Scientist: How does the starting design sit on its target, ribonuclease P protein subunit p14?

Target: MPAPSATYERVVYKNPSEHHYMKVCLEFQEHSTGLTAAQFKQLLVLALKDLFGEVGAALPLDVLTYEEKSLSAILRIGSSGLAKLWSSLTLLGSYKGKKCAFRVIQVSPFLLALSGNSRELVLD

Starting binder: MSEEEEDKIEVLKKIIEKIKKNPPSEDTKERLLDFAEFLEEQGAETPEIMPLKAELFEIAFNN

Here is the predicted structure of the unmutated complex.
Amino acid sequence: MPAPSATYERVVYKNPSEHHYMKVCLEFQEHSTGLTAAQFKQLLVLALKDLFGEVGAALPLDVLTYEEKSLSAILRIGSSGLAKLWSSLTLLGSYKGKKCAFRVIQVSPFLLALSGNSRELVLD
Amino acid sequence: MSEEEEDKIEVLKKIIEKIKKNPPSEDTKERLLDFAEFLEEQGAETPEIMPLKAELFEIAFNN
């Protein structure tokens, strides 16, 4: 039942989002390399630190989901940190001497807008 | 100038600095195009940002 109240603010359509969500996967050039969720998070922080130093390493970043077999994840970042995160992942080229690259699959201010995975509807 | 714009300027300068020292692979060049498109969608076509974007493209694609 759509019943907007007269006291409800009309900011929904232009209100800036506090967070953005990023669906990514990590690809290694060699045969599959297994990473735990903690190691995956450490690599994300390393990428930020490599480009932006301690400012990047301190950026609040959440791994909401992680699929170890596919090395894929849904990340949450404050909207002001999105450009730093995206650029850092773009420039990362190796991990422990093994060539790799992050693939940014989709970015959205809305978790439900991420394609191809209904499990992202649940925040753990 | 807003803080959001200042952040985008800083990001572009850091990318440029990094790729001057370590030229990007062809795969990285393609992903940089995706990032540049994201910046355009965010309304980042200001007089301060446009020259940095042009420099990034020159370095990344005119090796």

Colleague: All structures and outcomes here come from computation, not from measurement. The minibinder lays two helices against a mostly helical site. From its first helix, Val11 touches target Phe52, Ala83 and Lys84, while Ile15 meets target Ser87 and Leu91. From its second, Leu32 rests on target Thr90, and Phe35 and Phe38 flank target Trp86. Binder Asp7, Lys18 and Asp27 form salt bridges with target Lys84, Asp50 and Arg103, respectively.

Scientist: The first round changes the binder's threonine 28 to histidine, aspartate 34 to isoleucine and phenylalanine 35 to tyrosine. What happens?

Colleague: That is computed to be strongly unfavorable, and no reliable pose emerges. Thr28 and Asp34 only graze the target, whereas Phe35 lies against its Ala83, Trp86 and Ser87. An added hydroxyl might fit poorly there, but the cause stays unresolved.

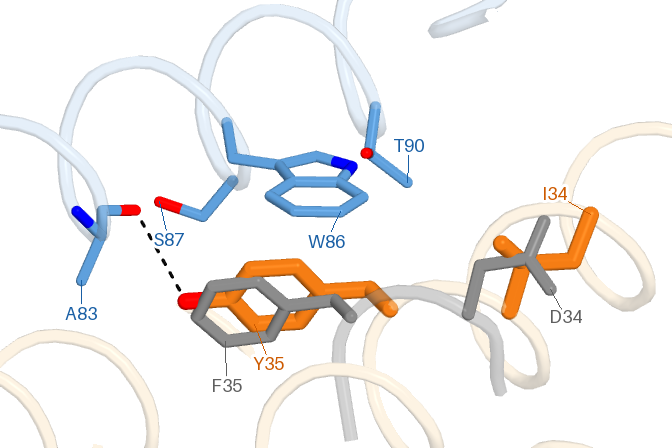
Phenylalanine 35 to tyrosine and aspartate 34 to isoleucine near Trp86 and Ser87, with old side chains gray, new ones orange and target residues blue. These views use one predicted model apiece and draw its polar contacts as dashes; some don't hold up in repeat predictions, and the text doesn't count them.

Scientist: What about isoleucine 15 to valine with serine 25 to aspartate?

Colleague: The pair is computed to be favorable and becomes the baseline. Val15 keeps target Leu91 but releases Ser87. In the binder's loop, where serine had no lasting contact, Asp25 forms a salt bridge with target Lys99. That charge pairing may help, though the substitutions aren't tested separately.

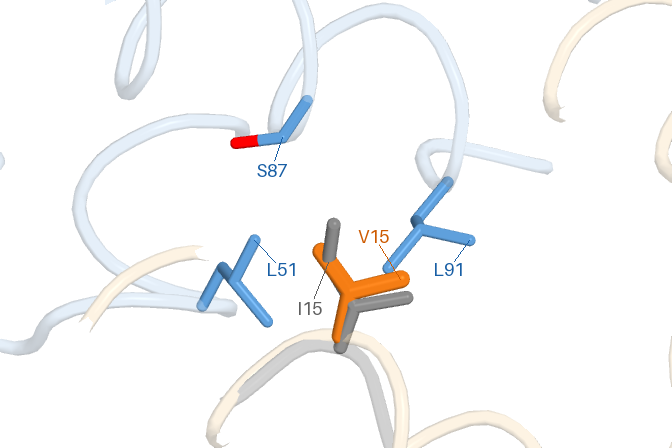
Isoleucine 15 to valine beside target Leu51, Ser87 and Leu91.

Scientist: And leucine 32 to isoleucine with phenylalanine 35 to asparagine?

Colleague: These are computed to be strongly unfavorable. The pose shifts, with Ile32 adding target Leu91 and Asn35 hydrogen bonding to target Trp86 and Thr90. Binder Phe38 loses target Leu82 and Ala83, so the new polar bonds apparently don't repay the lost nonpolar packing.

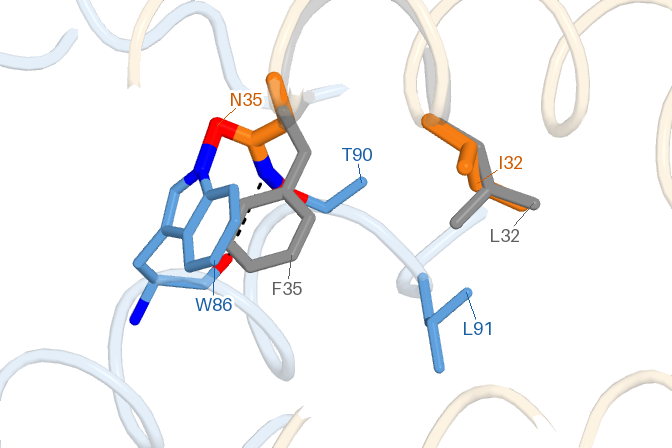
Phenylalanine 35 to asparagine and leucine 32 to isoleucine near target Trp86, Thr90 and Leu91, with the old binder overlaid on the new pose.

Scientist: Suppose we change lysine 14 to alanine, phenylalanine 35 to methionine and phenylalanine 38 to leucine.

Colleague: The result is computed to be strongly unfavorable. On the target, Ala14 loses Leu51, Met35 loses Ala83, and Leu38 keeps Trp86 but gives up Leu82 and Ala83. Removing both rings probably leaves that patch poorly covered.

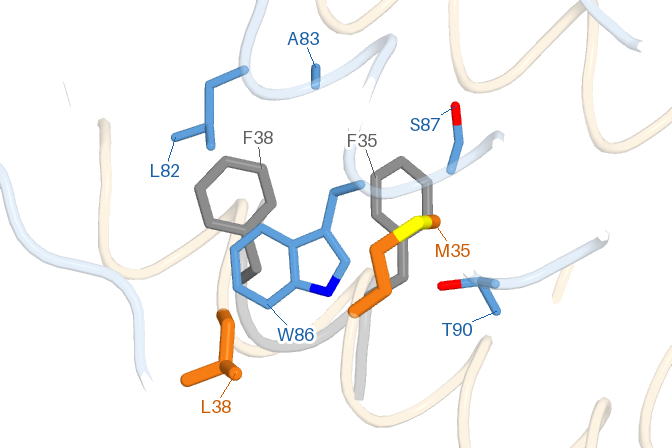
Phenylalanine 35 to methionine and phenylalanine 38 to leucine near target Leu82, Ala83 and Trp86.

Scientist: How about returning valine 15 to isoleucine, alongside phenylalanine 38 to tyrosine?

Colleague: That is computed to be unfavorable. Ile15 regains target Ser87, while Tyr38 holds target Leu82 and Trp86 but loses Ala83. The hydroxyl may unsettle the ring, or valine may simply suit position 15 better.

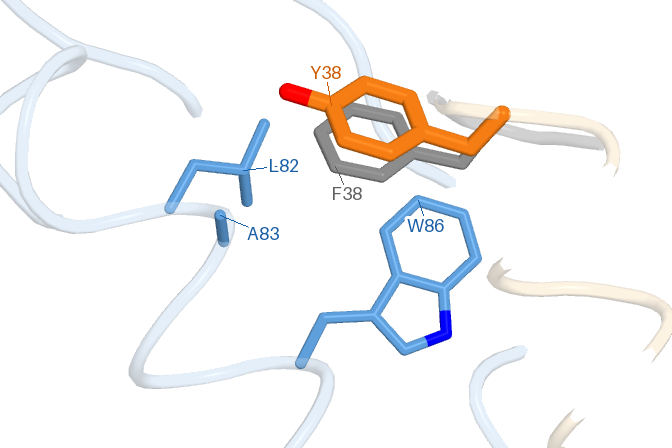
Phenylalanine 38 to tyrosine beside target Leu82, Ala83 and Trp86.

Scientist: What comes of isoleucine 19 to valine, phenylalanine 35 to leucine and lysine 53 to leucine?

Colleague: Together they are computed to be favorable, and all carry forward. Leu35 drops target Ala83 but retains Trp86 and Ser87, so a ring seems dispensable there. Binder position 19 still only brushes target Leu91, and position 53, in the third helix, makes no lasting contact. The contacts don't explain the gain.

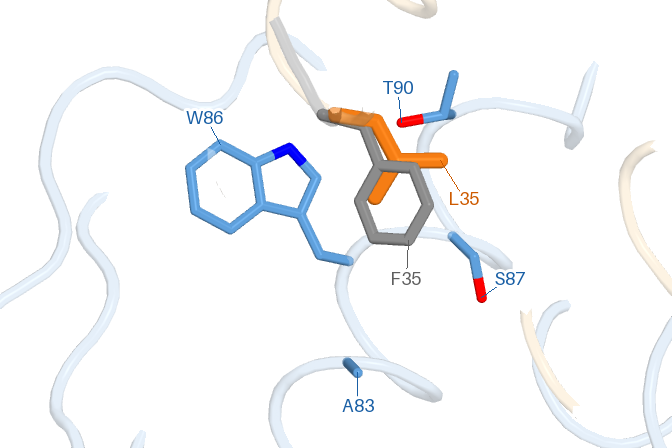
Phenylalanine 35 to leucine near target Ala83, Trp86, Ser87 and Thr90.

Scientist: Then valine 11 to isoleucine with threonine 28 to methionine?

Colleague: This round is computed to be favorable, giving a new baseline. Ile11 keeps target Phe52, Ala83 and Lys84. Met28 settles onto target Leu91, which threonine hardly reached, and binder Leu35 gains target Thr90. Extra nonpolar coverage plausibly outweighs a lost salt bridge between binder Glu10 and target Lys84.

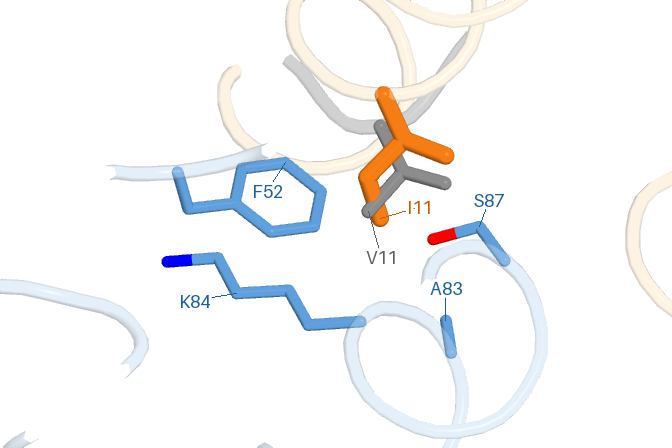
Valine 11 to isoleucine among target Phe52, Ala83, Lys84 and Ser87.

Scientist: How do lysine 18 to tyrosine, leucine 32 to arginine and phenylalanine 38 to leucine fare?

Colleague: They are computed to be strongly unfavorable. Tyr18 lacks lysine's hydrogen bond to the backbone of target Asp50, Arg32 leaves target Thr90, and Leu38 again retains only target Trp86. Binder Asp27 also loses its bridge to target Arg103. Any of these losses could contribute.

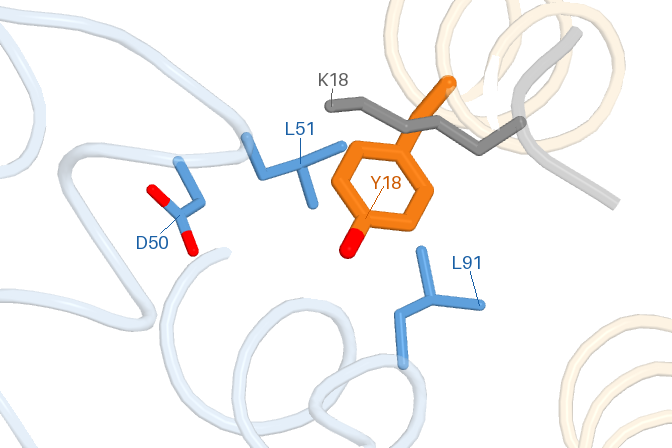
Lysine 18 to tyrosine near target Asp50, Leu51 and Leu91.

Scientist: And isoleucine 11 to tryptophan, lysine 18 to tyrosine and aspartate 25 to glutamine?

Colleague: That set is computed to be strongly unfavorable, leaving no trustworthy pose. Tryptophan may be too bulky for isoleucine's place between target Phe52 and Ala83. The other substitutions remove charges that faced target Asp50 and Lys99, so blame can't be assigned.

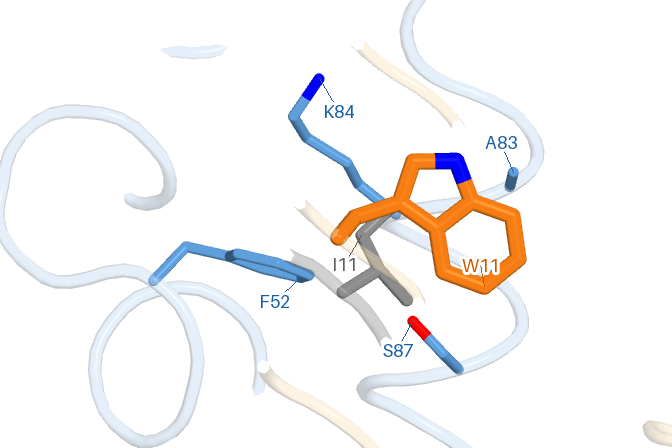
Isoleucine 11 to tryptophan near target Phe52, Ala83 and Lys84.

Scientist: Consider glutamate 10 to tryptophan, leucine 35 to valine and phenylalanine 38 to isoleucine.

Colleague: The combination is computed to be unfavorable. Trp10 extends from target Phe52 to Val55 and Lys84, and Val35 keeps leucine's partners, but Ile38 loses target Ala83. Smaller side chains may fit less snugly around target Trp86, and beta-branched ones tend to suit helices less well.

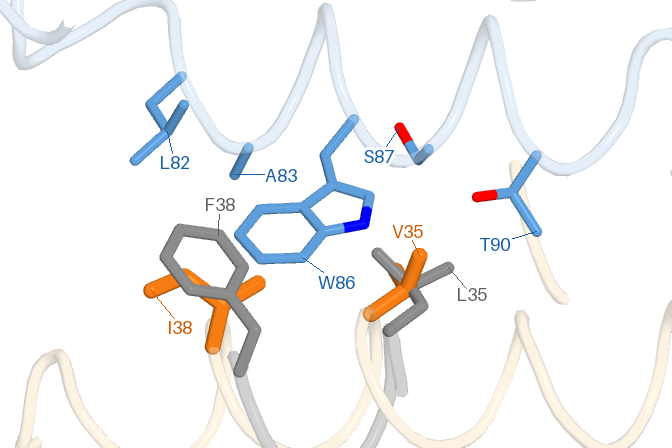
Leucine 35 to valine and phenylalanine 38 to isoleucine near target Leu82, Ala83 and Trp86.

Scientist: What of lysine 14 to alanine with lysine 18 to arginine?

Colleague: They are computed to be neutral, so the baseline stays. Ala14 touches target Leu51 but loses Phe52. Arg18 preserves the backbone hydrogen bond to target Asp50 and adds a salt bridge with it. The effects may be small, or may cancel.

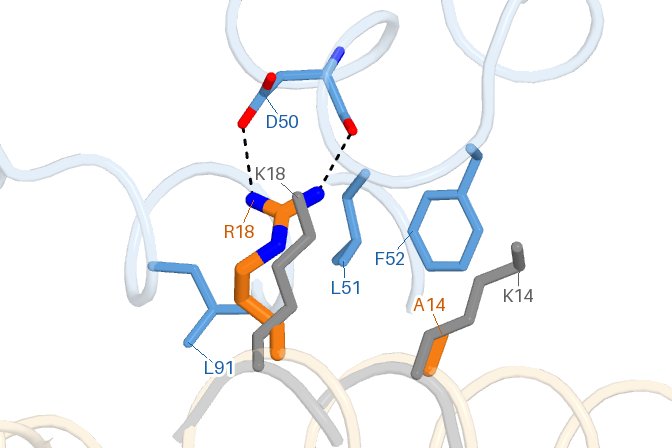
Lysine 18 to arginine and lysine 14 to alanine near target Asp50, Leu51 and Phe52.

Scientist: And lysine 14 to leucine, phenylalanine 38 to histidine and leucine 39 to phenylalanine?

Colleague: Those are computed to be unfavorable. Leu14 loses target Leu51, while Phe39 makes fuller contact with target Ala83. His38 keeps phenylalanine's partners, target Leu82, Ala83 and Trp86, but its more polar ring may suit that nonpolar patch less well.

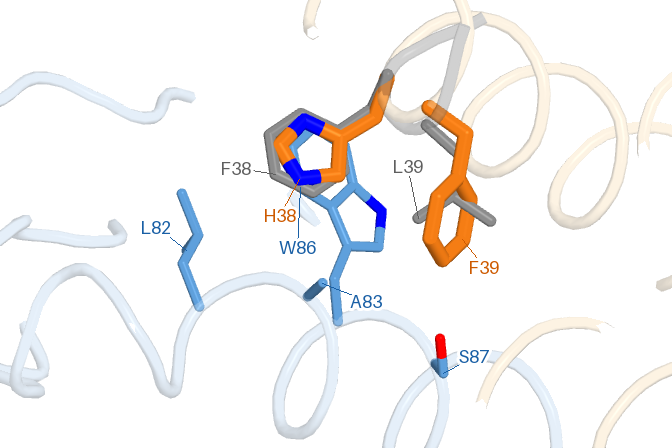
Phenylalanine 38 to histidine and leucine 39 to phenylalanine near target Leu82, Ala83 and Trp86.

Scientist: Does anything follow from glutamate 6 to alanine with lysine 18 to arginine?

Colleague: The effect is computed to be negligible. Binder position 6 has no stable target contact either way, and Arg18 again bridges to target Asp50. Lysine and arginine look interchangeable here, perhaps because both offer a long stem and a positive tip.

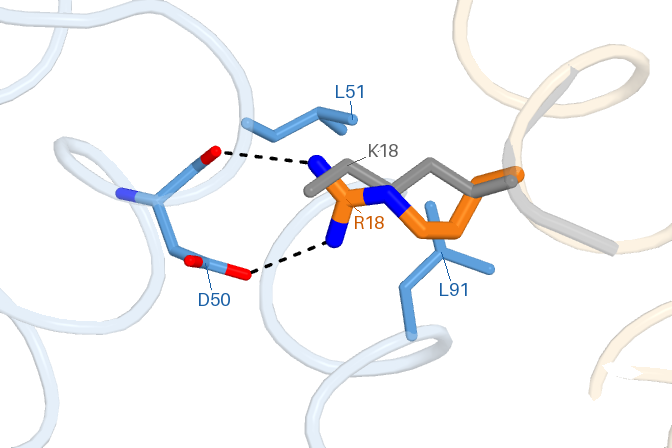
Lysine 18 to arginine beside target Asp50, Leu51 and Leu91.

Scientist: What about isoleucine 11 to leucine with leucine 32 to asparagine?

Colleague: That pairing is computed to be strongly unfavorable. Leu11 keeps isoleucine's partners, but Asn32 only skims target Thr90, and binder Met28 loses target Leu91. A polar residue at 32 probably disrupts this packing, though leucine's different shape at 11 could also matter.

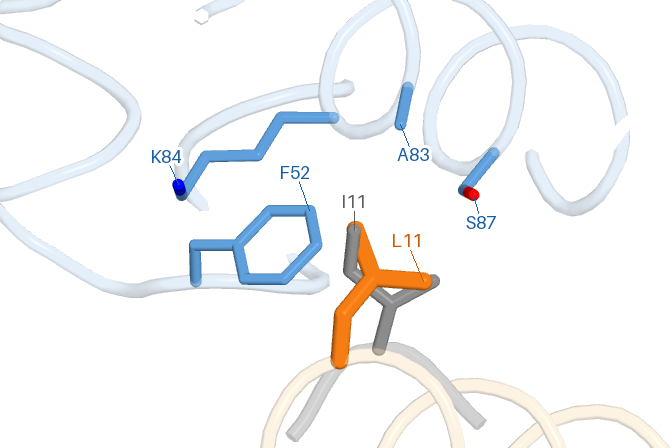
Isoleucine 11 to leucine near target Phe52, Ala83 and Lys84.

Scientist: How do glutamate 30 to arginine and aspartate 34 to glutamate turn out?

Colleague: They are computed to be neutral. Position 30, previously without a lasting contact, now puts a positive charge near target Arg103. Glu34 grazes target Trp86, as aspartate did, and also Val104. Both seem peripheral, where water could soften any repulsion.

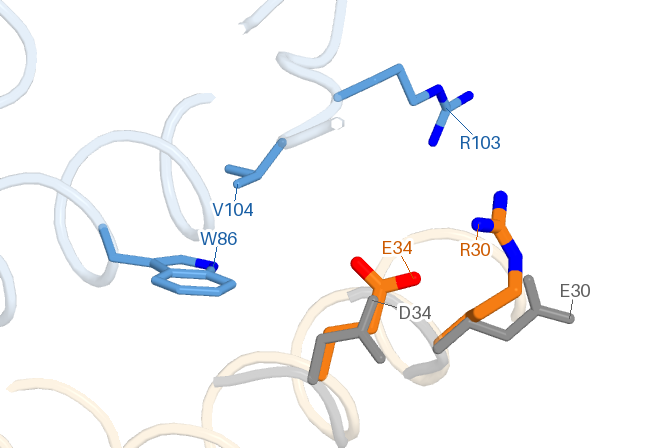
Aspartate 34 to glutamate and glutamate 30 to arginine near target Trp86, Arg103 and Val104.

Scientist: And aspartate 7 to asparagine with lysine 8 to isoleucine?

Colleague: This is computed to make little difference. Asn7 gives up the salt bridge with target Lys84, and Ile8 begins to brush target Ala83. The bridge appears dispensable, at least in this combination.

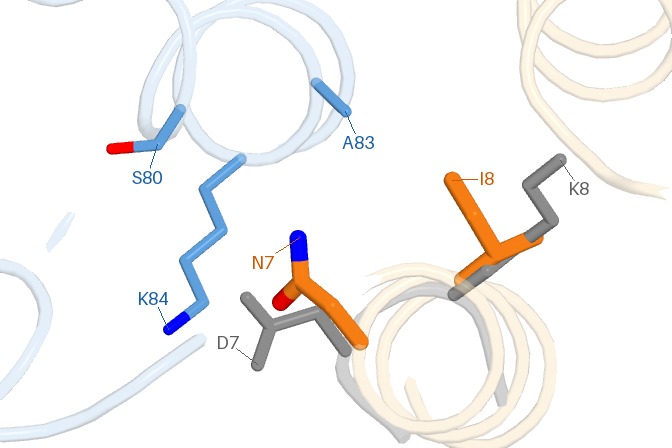
Aspartate 7 to asparagine and lysine 8 to isoleucine near target Ser80, Ala83 and Lys84.

Scientist: What happens with glutamate 10 to leucine and aspartate 34 to threonine?

Colleague: The outcome is computed to be essentially unchanged. Leu10 loses glutamate's contact with target Phe52, and Thr34 remains at the fringe of target Trp86. Neither acidic side chain seems essential.

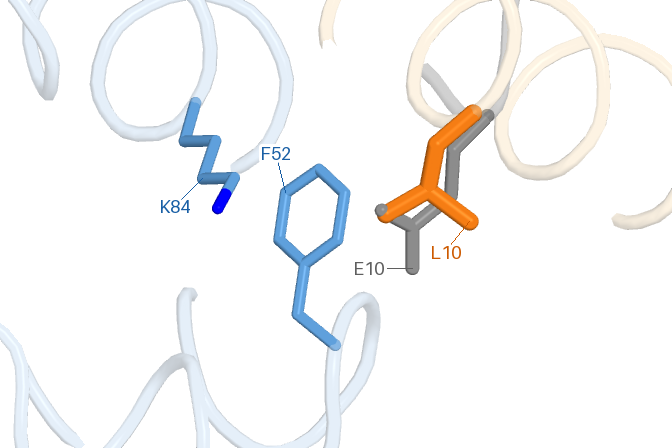
Glutamate 10 to leucine near target Phe52 and Lys84.

Scientist: And isoleucine 11 to valine with lysine 18 to arginine?

Colleague: That is computed to be neutral. Val11 retains target Phe52, Ala83 and Lys84, while Arg18 bridges to target Asp50 but loses Leu51. With valine serving about as well as isoleucine, Met28 may account for more of their earlier joint gain.

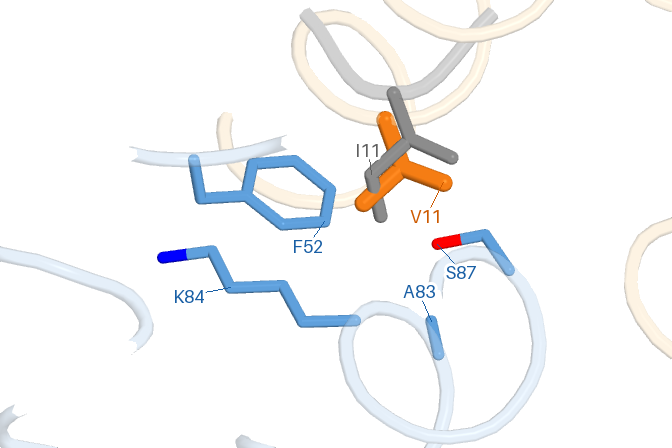
Isoleucine 11 to valine among target Phe52, Ala83, Lys84 and Ser87.

Scientist: Which design comes out best overall?

Colleague: The baseline from round seven, carrying Ile11, Val15, Val19, Asp25, Met28, Leu35 and Leu53. It is computed to be far more favorable than the start, with a confidently predicted interface.

Final binder: MSEEEEDKIEILKKVIEKVKKNPPDEDMKERLLDLAEFLEEQGAETPEIMPLLAELFEIAFNN

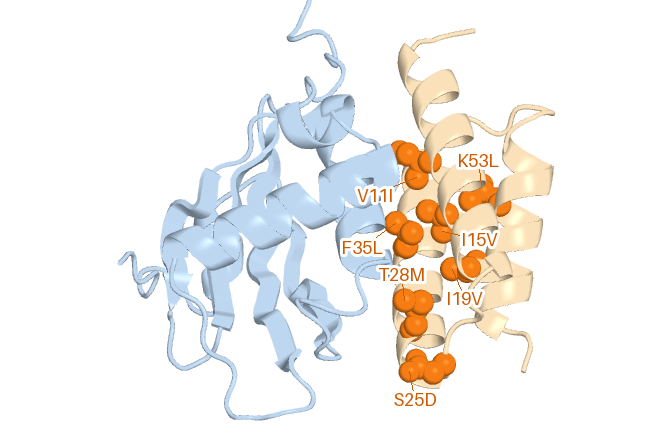
The final complex, with the target pale blue, the binder pale orange and side chains that differ from the start as orange spheres.

Scientist: So what does this target want from a binder?

Colleague: The predictions favor a well-fitted nonpolar center. That means isoleucine or valine at binder position 11 against target Phe52 and Ala83, Val15 and Met28 on target Leu91, Leu32 on target Thr90, and Leu35 and Phe38 around target Trp86. At the edges, they favor lysine or arginine at 18 facing target Asp50, and retain binder Asp25 and Asp27 opposite target Lys99 and Arg103. Binder positions 6, 7, 8, 10, 30 and 34 look more forgiving.

They argue against replacing binder Phe38, putting polar side chains at 32 or 35, and placing large aromatics at 11 or 18. Because the substitutions come in groups, these preferences are inferences from the combinations tried.